An antibody Fv against a Hyphomicrobiales rhodanese domain-containing protein

The starting design was an antibody Fv that sat with both chains against a rhodanese domain-containing protein from Hyphomicrobiales. All structures here were predicted, and each effect came from comparing computed interfaces rather than from measurement.

Target: MNRRAFLLLAATCSLPRHAEAQTPLPSLSVRETHEAVKAGKLVLVDIRTSEEWADTGVPEGAIKLDMTGSAFEVRLAALKLDHPGKPIALICRTGNRTSTLQKKLAGRGWTNLIDVRGGLLGNPKDKGWLAEGLPVTTYP

Starting design: VH: EVQLVQSGAEVKKPGASVKVSCKASGFTITDFRMHWVRQRPGQGLEWIGWIDAELGATMFDPKFQGKARITVDASISTAYLELSRLRSDDTAVYYCSRGLGRYWGQGTLVTVSS VL: AVVMTQTPLSLPVTLGQPASISCKSSQSLSSGSGNANLNWFQQRPGQSPKRLIYLASNRTSGVPDRFSGSGSGTDFTLKISRVEAEDLGVYYCWQYNFSSDTFGQGTKLEIK

In silico complex, binder last:
Amino acid sequence: MNRRAFLLLAATCSLPRHAEAQTPLPSLSVRETHEAVKAGKLVLVDIRTSEEWADTGVPEGAIKLDMTGSAFEVRLAALKLDHPGKPIALICRTGNRTSTLQKKLAGRGWTNLIDVRGGLLGNPKDKGWLAEGLPVTTYP
Amino acid sequence: EVQLVQSGAEVKKPGASVKVSCKASGFTITDFRMHWVRQRPGQGLEWIGWIDAELGATMFDPKFQGKARITVDASISTAYLELSRLRSDDTAVYYCSRGLGRYWGQGTLVTVSS
Amino acid sequence: AVVMTQTPLSLPVTLGQPASISCKSSQSLSSGSGNANLNWFQQRPGQSPKRLIYLASNRTSGVPDRFSGSGSGTDFTLKISRVEAEDLGVYYCWQYNFSSDTFGQGTKLEIK
């Protein structure tokens, strides 16, 4: 986390230098994510369970990788190596699991991970993939 | 295997309350919205509401706002529908359903009669 | 609230012939570029509803291919290419805008 230069450039006042503002981690709306996937600019990973995939389908173009699997982090790391220079966007049901996962991995030095706001079903702040009418692939 | 098993039939008097249960197996109940649906005798399906236990959020059809309460006890994998101030026209079969409706409970008959 | 209107409410059929059921919504169920948030359900006599189609056109696993769904915006259709005796019952559309949901009134499929 590069925390010092960002905080010191606040133009409006002298804040305490200790004010540890959380650096915003990158996120995209579901529509922004869909457009980026279509353009080949990121790798989309659906981290939900197979029962959830069967319920709603899977976002079109997404790689299925269940985060409850014991090899999840190893396989996510392998995916980053297979797509050098591309961000990996993480999508779940509501955005909660992927927001939490992104923060955890960023704290452990992972970079270039994007949280997809709203997930499949949405939450009070962000519309989800299905509410925006975006395409899915059936599962199985 | 995925199953939704509902509590048994209930007979109630007008003005009473009822609480119907829906026990889930074969999946994690907090991974899905759980819906409740009513079907009055000889009539169609009426959506009552859903709960998203992960978000702690509910939504109801306006007809049921303030009359229905939906809860989940994740420790026993069970969703509940509570209806208050029952009337005779609340006599119906009540169904629970998971997510986008792939699985349904067997239904619970609630009879409200004086 | 979104109003769902099904037609017809009663559909007499001859076994082996096609059937078509319409569902119209008072508001668009899609952005016009993707999936529409509409499901079709079948309810056989004395049974719980069964999901046939989700997101307007996706057949649920194990549903026979004689069932198909189509449509977008406000107009949706469920088709049965050849009606079989086991298809008799009531069919419902259901919209889910991820806020308040609504069923259509139902269409009873019955022998002519």
């Amino acid at each position: 986390m590069n925390r010092r230069a960002f905080l010191l450039l606040a133009a409006t006042c002298s804040l305490p230098r200790h004010a540890e503002a959380q650096t915003p981690l990158p996120s995209l709306s579901v529509r922004e994510t869909h457009e980026a996937v279509k353009a080949g600019k990121l790798v989309l990973v659906d981290i939900r369970t197979s029962e959830e995939w069967a319920d709603t389908g899977v976002p079109e173009g997404a790689i299925k990788l269940d985060m409850t699997g014991s090899a999840f982090e190893v396989r996510l790391a392998a995916l980053k190596l297979d797509h050098p220079g591309k961000p990996i966007a993480l999508i779940c049901r509501t955005g909660n699991r992927t927001s939490t996962l992104q923060k955890k991995l960023a704290g452990r030095g992972w970079t270039n991970l994007i949280d997809v706001r709203g997930g499949l079903l949405g939450n009070p702040k962000d519309k989800g993939w299905l509410a925006e009418g975006l395409p899915v692939t059936t599962y199985p | 295997e995925v199953q939704l098993v509902q509590s048994g039939a209930e007979v109630k008097k007008p003005g009473a309350s009822v609480k119907v249960s829906c026990k889930a197996s074969g999946f994690t109940i907090t991974d899905f919205r759980m819906h409740w649906v009513r079907q009055r005798p000889g009539q169609g399906l009426e959506w009552i509401g859903w709960i998203d236990a992960e978000l702690g959020a509910t939504m109801f059809d306006p007809k049921f706002q303030g009359k229905a309460r939906i809860t989940v006890d994740a420790s026993i994998s069970t969703a509940y529908l509570e209806l208050s101030r029952l009337r005779s026209d609340d006599t119906a079969v009540y169904y629970c359903s998971r997510g986008l409706g792939r699985y349904w409970g067997q239904g619970t008959l609630v009879t409200v009669s004086s | 609230a979104v109003v769902m209107t099904q037609t017809p409410l009663s559909l007499p059929v001859t076994l082996g012939q096609p059937a078509s059921i319409s569902c119209k919504s008072s508001q668009s169920l899609s952005s016009g570029s993707g999936n529409a948030n509409l499901n079709w359900f079948q309810q056989r006599p004395g049974q719980s509803p069964k999901r046939l189609i989700y997101l307007a056109s996706n057949r649920t696993s194990g549903v026979p291919d004689r069932f198909s769904g189509s449509g977008s915006g406000t107009d949706f259709t469920l088709k049965i290419s050849r009606v079989e005796a086991e298809d008799l019952g009531v069919y419902y559309c259901w919209q889910y805008n991820f806020s308040s949901d609504t069923f259509g009134q139902g269409t009873k499929l019955e022998i002519k």

Numbering is sequential along each chain. Binder residues are labelled heavy or light, and all others belong to the target.

The heavy chain surrounded Arg93, with salt bridges from heavy Asp52 and heavy Glu54 and backbone hydrogen bonds from heavy Thr30 and heavy Asp31. It also covered an acidic helix bearing Glu51, Glu52 and Asp55. The light chain lay mainly along Leu130 to Thr138. Each candidate was built on and compared with the template, meaning the best design so far.

The first candidate was heavy L100S, in CDR-H3. The leucine rested on Thr56 and hydrogen bonded to Asp55 through its backbone. Carrying serine, the binder was predicted to bind like the template, which stayed. Serine added hydrogen bonds to Asp55, but light-chain bonds to the target backbone disappeared, possibly cancelling the gain.

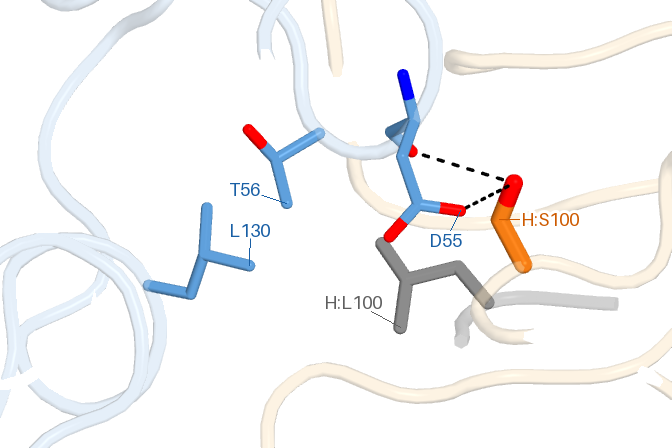
Heavy L100S near Asp55, Thr56 and Leu130, with the old side chain gray, the new one orange and target residues blue. Here and below, any dashes link polar atoms that lie close in one sampled model; a bond that most other predictions lack is treated as absent in the text.

Next came light S31A with light Y54R. The serine hydrogen bonded to Arg31, and the framework tyrosine lay against Thr56. With these swaps, the modelled complex weakened. The alanine made a backbone bond to Val136 and the arginine reached the backbones of Ala54 and Tyr139, while heavy-chain packing on Glu52 and Asp55 was lost. The new bonds may have come at the cost of a poorer seat on the acidic helix.

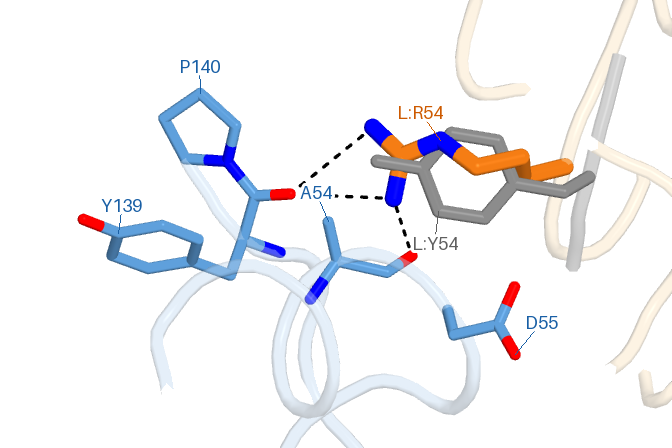
Light Y54R near Ala54 and Tyr139, with the old binder laid onto the new pose.

Heavy L100I was paired with light N37R, changing the leucine on Thr56 and a CDR-L1 asparagine bonded to the Leu130 backbone. The pair was predicted to be highly detrimental to binding. No reliable pose emerged, so contacts could not explain the loss or assign it to either swap.

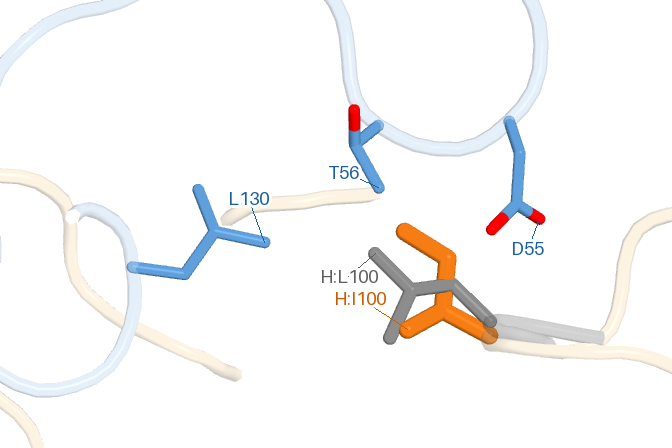
Heavy L100I laid onto the earlier pose, near Asp55 and Thr56.

Heavy F32G removed the CDR-H1 ring lying across Glu51, Glu52 and Asp55. The predicted change in binding was a large decrease, and the binder could not be placed with confidence. The ring probably supplied essential packing against the helix, and glycine may also have loosened the loop.

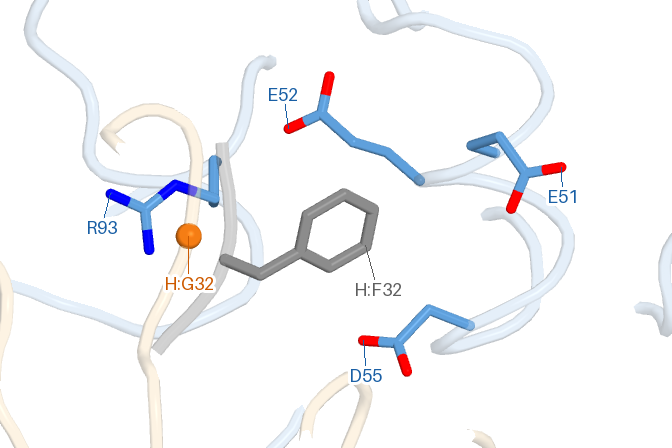
Heavy F32G laid onto the earlier pose, near Glu51, Glu52 and Asp55.

Heavy L55D came with light N37A. The CDR-H2 leucine touched Thr94 and Asn123, while the asparagine held the Leu130 backbone. Carrying both, the binder was expected to bind far worse than the template. Neither new residue kept a stable contact, and light Phe98 came off Leu121 and Leu130. Losing a foothold on each chain was the likely cause.

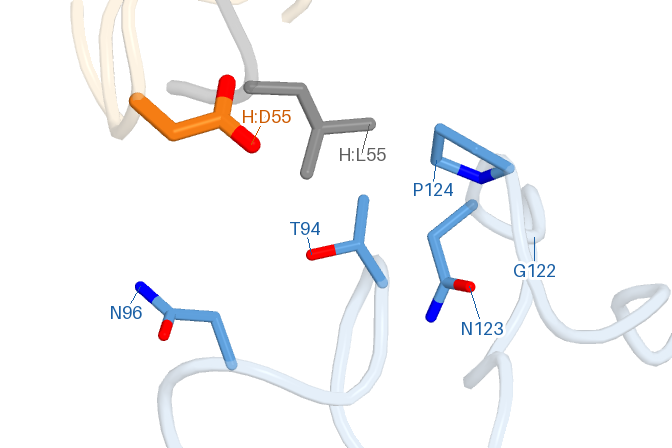
Heavy L55D near Thr94 and Asn123.

Heavy D31N changed a CDR-H1 aspartate that bonded to Arg93 through its backbone and sat against the similarly charged Glu52. Owing to this swap, the modelled complex strengthened, and the candidate became the template. Asparagine kept both contacts without the charge. Relief of repulsion probably outweighed losses elsewhere, including the salt bridge from heavy Arg98 to Glu51.

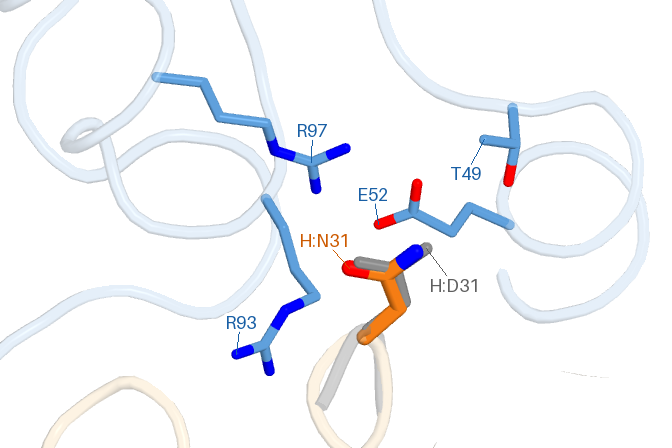
Heavy D31N near Glu52 and Arg93.

Light N37Q lengthened the amide side chain that bonded to the Leu130 backbone. It was predicted to be neutral for binding and was not kept. Glutamine packed against Leu130 instead. The heavy chain gained helix contacts while light Phe98 lost packing, apparently an even trade.

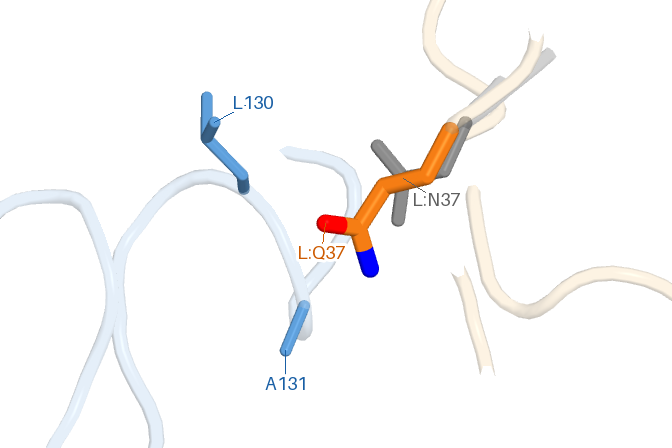
Light N37Q near Leu130 and Ala131.

Light S33P was combined with light N58F. The CDR-L1 serine only grazed Gly133, Leu134 and Pro135, and the CDR-L2 asparagine touched Thr138. The computed change in binding was an increase, making this the template. Proline settled on Leu134, phenylalanine covered Val136 and Thr138, and light Ser31 and light Gly34 gained hydrogen bonds. Nonpolar side chains plausibly suited this largely hydrophobic stretch, and proline may have steadied the loop, but neither swap was tested alone.

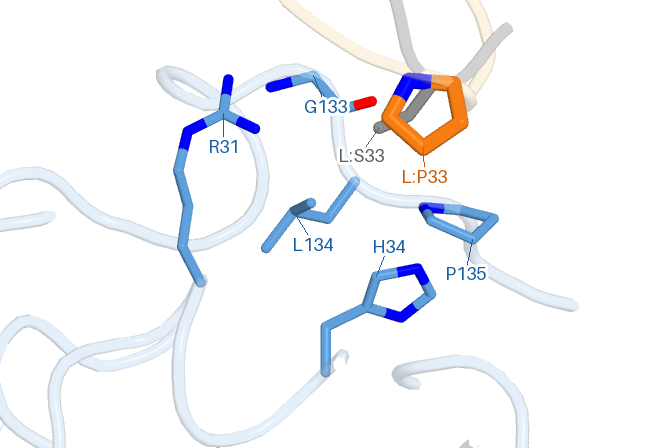
Light S33P near Gly133, Leu134 and Pro135.

Light N37Q was then tried on this template, where the asparagine both bonded to and packed against Leu130. Carrying glutamine, the binder was predicted to bind about as well, so the template stood. Both contacts survived, suggesting room for the extra methylene, although light Pro33 came off Leu134.

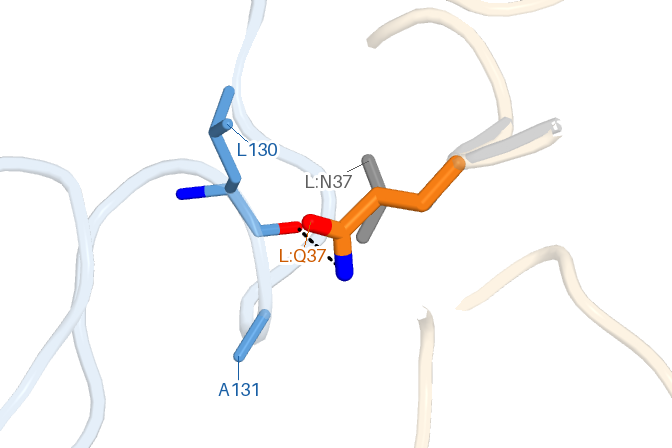
Light N37Q beside Leu130 and Ala131.

Another candidate joined light N37Q, at that same Leu130 contact, to light S99Y, at a CDR-L3 serine with no lasting target contact. With these swaps, the modelled complex held much as before, and neither was kept. Glutamine retained only the packing, and tyrosine merely brushed Asn123, probably too lightly to matter.

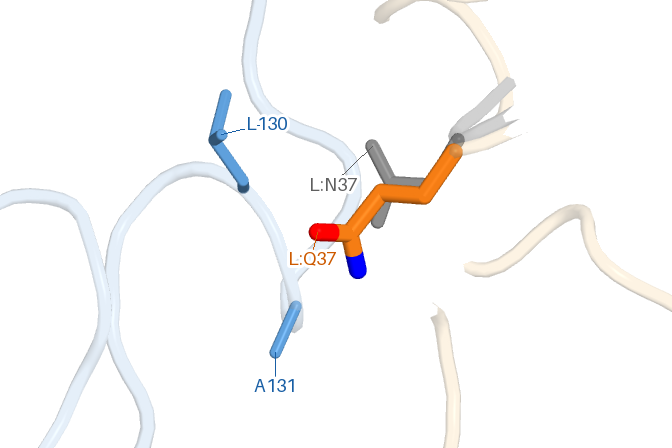
Light N37Q with Leu130 and Ala131.

Heavy N31D and heavy L100T replaced the asparagine beside Glu52 and Arg93 and the leucine now resting on Asp55 and Thr56. Together they were predicted to be detrimental. Threonine added hydrogen bonds to Asp55 but left Thr56, and aspartate again put a negative charge by Glu52. Renewed repulsion fitted the earlier single swap there, though threonine may have contributed.

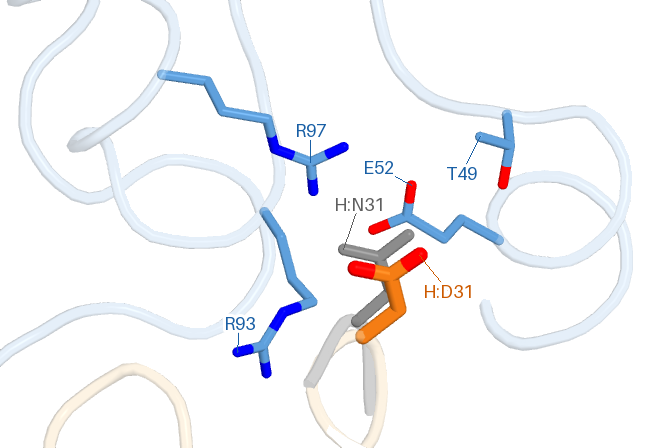
Heavy N31D near Glu52 and Arg93.

Heavy D52Y replaced the CDR-H2 aspartate that formed a salt bridge with Arg93. Predicted binding showed a large decrease, with no dependable pose to inspect. The lost charge pairing, the bulk of the ring, or both could have been responsible.

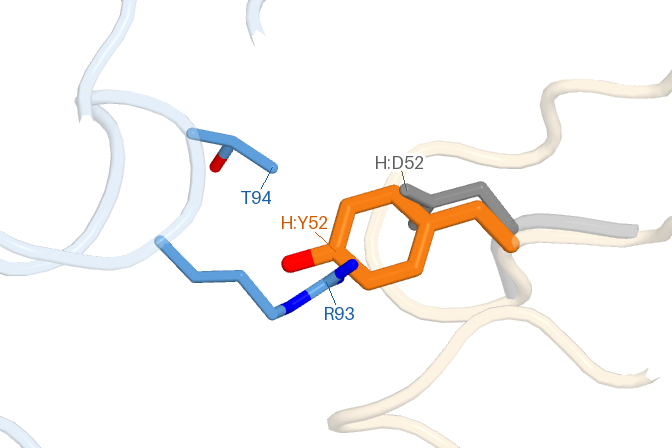
Heavy D52Y laid onto the earlier pose, near Arg93 and Thr94.

Heavy N31D was next paired with light N37R, altering the asparagines against Glu52 and Leu130 respectively. Carrying these, the binder was expected to bind far worse. The aspartate kept its backbone bond to Arg93 but now touched Arg97, while the arginine left Leu130 for a salt bridge with Asp55. That suggested a shifted fit for which the new bridge did not compensate.

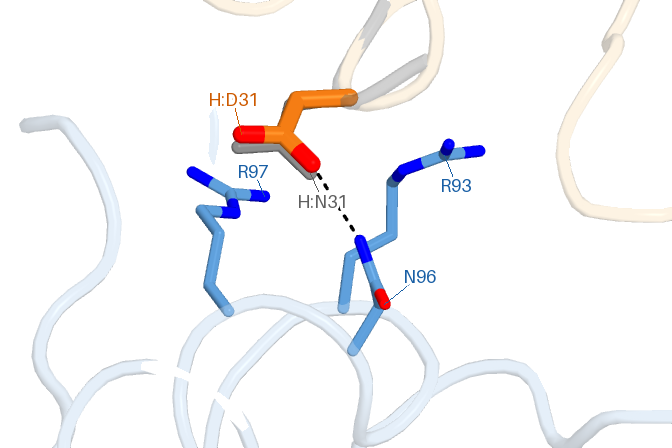
Heavy N31D near Arg93 and Arg97, with the old binder laid onto the new pose.

Heavy L100G came with light L55V. The heavy leucine sat on Asp55 and Thr56, while the light one skimmed Thr56, Leu130 and Val136. Owing to the pair, the modelled complex weakened sharply. Valine packed against Val136, but glycine held no steady contact and light Ser31 lost hydrogen bonds. Since serine had been tolerated at heavy position 100, the lost backbone bond to Asp55 or added flexibility seemed likelier causes than lost bulk, though valine could not be cleared.

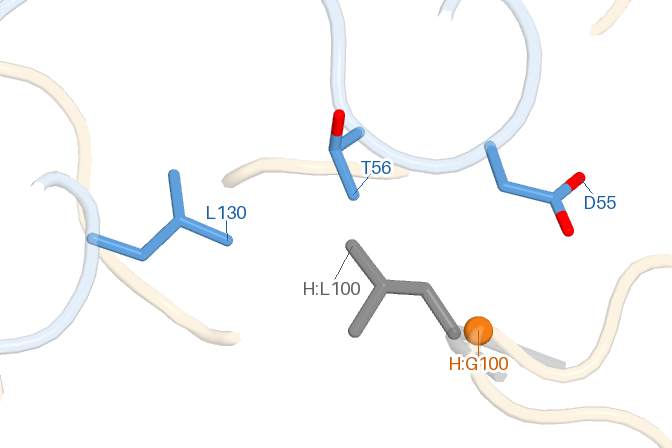
Heavy L100G near Asp55 and Thr56.

Heavy G99N and light G34Y replaced two glycines, the first just reaching Asp55 and the second bonded backbone to backbone with Gly133. The combination was predicted to be very harmful to binding. Asparagine bonded to Asp55 and tyrosine lay on Leu134 and Pro135, but the Gly133 bond vanished, as did some heavy-chain packing on Glu52, Asp55 and Arg93. The added side chains may have pushed the loops out of position.

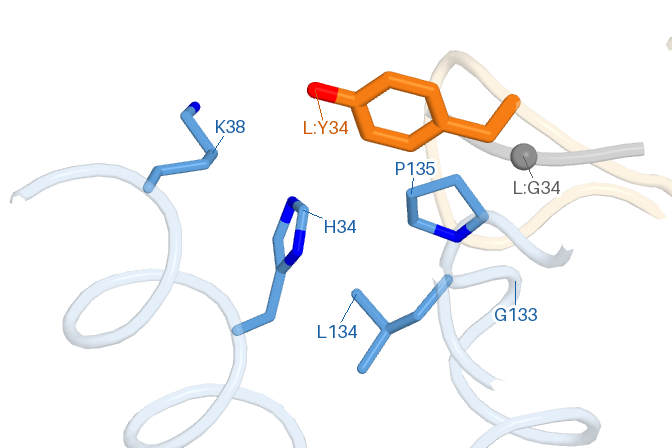
Light G34Y near Gly133, Leu134 and Pro135.

Heavy D52S was combined with light G32E. The aspartate paired with Arg93, and the glycine lay at the fringe of Arg31, Glu132 and Gly133. The computed change in binding was a large decrease, and no trustworthy pose was found. Losing the salt bridge would fit both substitutions tried at heavy position 52, although a glutamate near Glu132 could also have hurt.

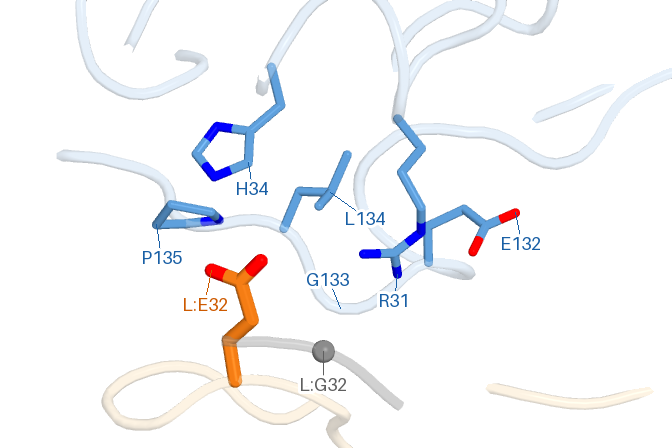
Light G32E laid onto the earlier pose, near Arg31, Glu132 and Gly133.

The best design overall carried heavy D31N, light S33P and light N58F. It was predicted to bind far better than the start, with a confidently modelled interface.

Final design: VH: EVQLVQSGAEVKKPGASVKVSCKASGFTITNFRMHWVRQRPGQGLEWIGWIDAELGATMFDPKFQGKARITVDASISTAYLELSRLRSDDTAVYYCSRGLGRYWGQGTLVTVSS VL: AVVMTQTPLSLPVTLGQPASISCKSSQSLSSGPGNANLNWFQQRPGQSPKRLIYLASFRTSGVPDRFSGSGSGTDFTLKISRVEAEDLGVYYCWQYNFSSDTFGQGTKLEIK

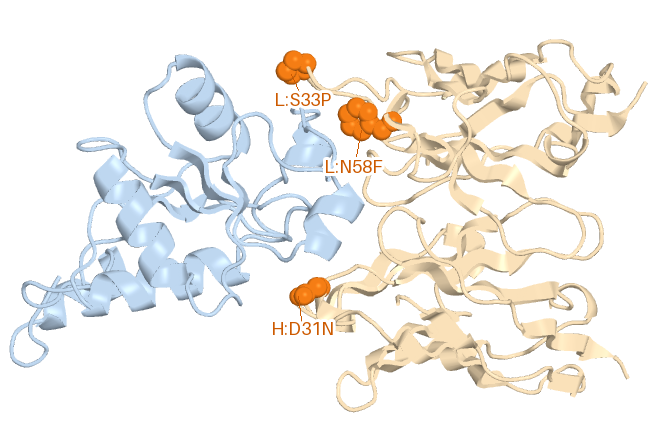
The final complex, with the target pale blue, the binder pale orange and the side chains that differ from the start as orange spheres.

For this target, the predictions favored a binder that met Arg93 with carboxylates at heavy positions 52 and 54, of which only the first was varied. Against the acidic helix they favored a neutral amide at heavy 31, an aromatic ring at heavy 32, and a residue at heavy 100 that kept its backbone bond to Asp55, as leucine and serine did. Along Leu130 to Thr138 they favored proline at light 33 together with phenylalanine at light 58, and either amide at light 37.

The clearest things to avoid were a negative charge beside Glu52 and the loss of heavy Phe32 or heavy Asp52. Paired swaps also argued, less directly, against arginine or alanine at light 37, arginine at light 54, aspartate at heavy 55, glycine at heavy 100, and larger residues in place of the interface glycines. Extra hydrogen bonds or salt bridges brought no predicted benefit when the existing fit was lost along the way.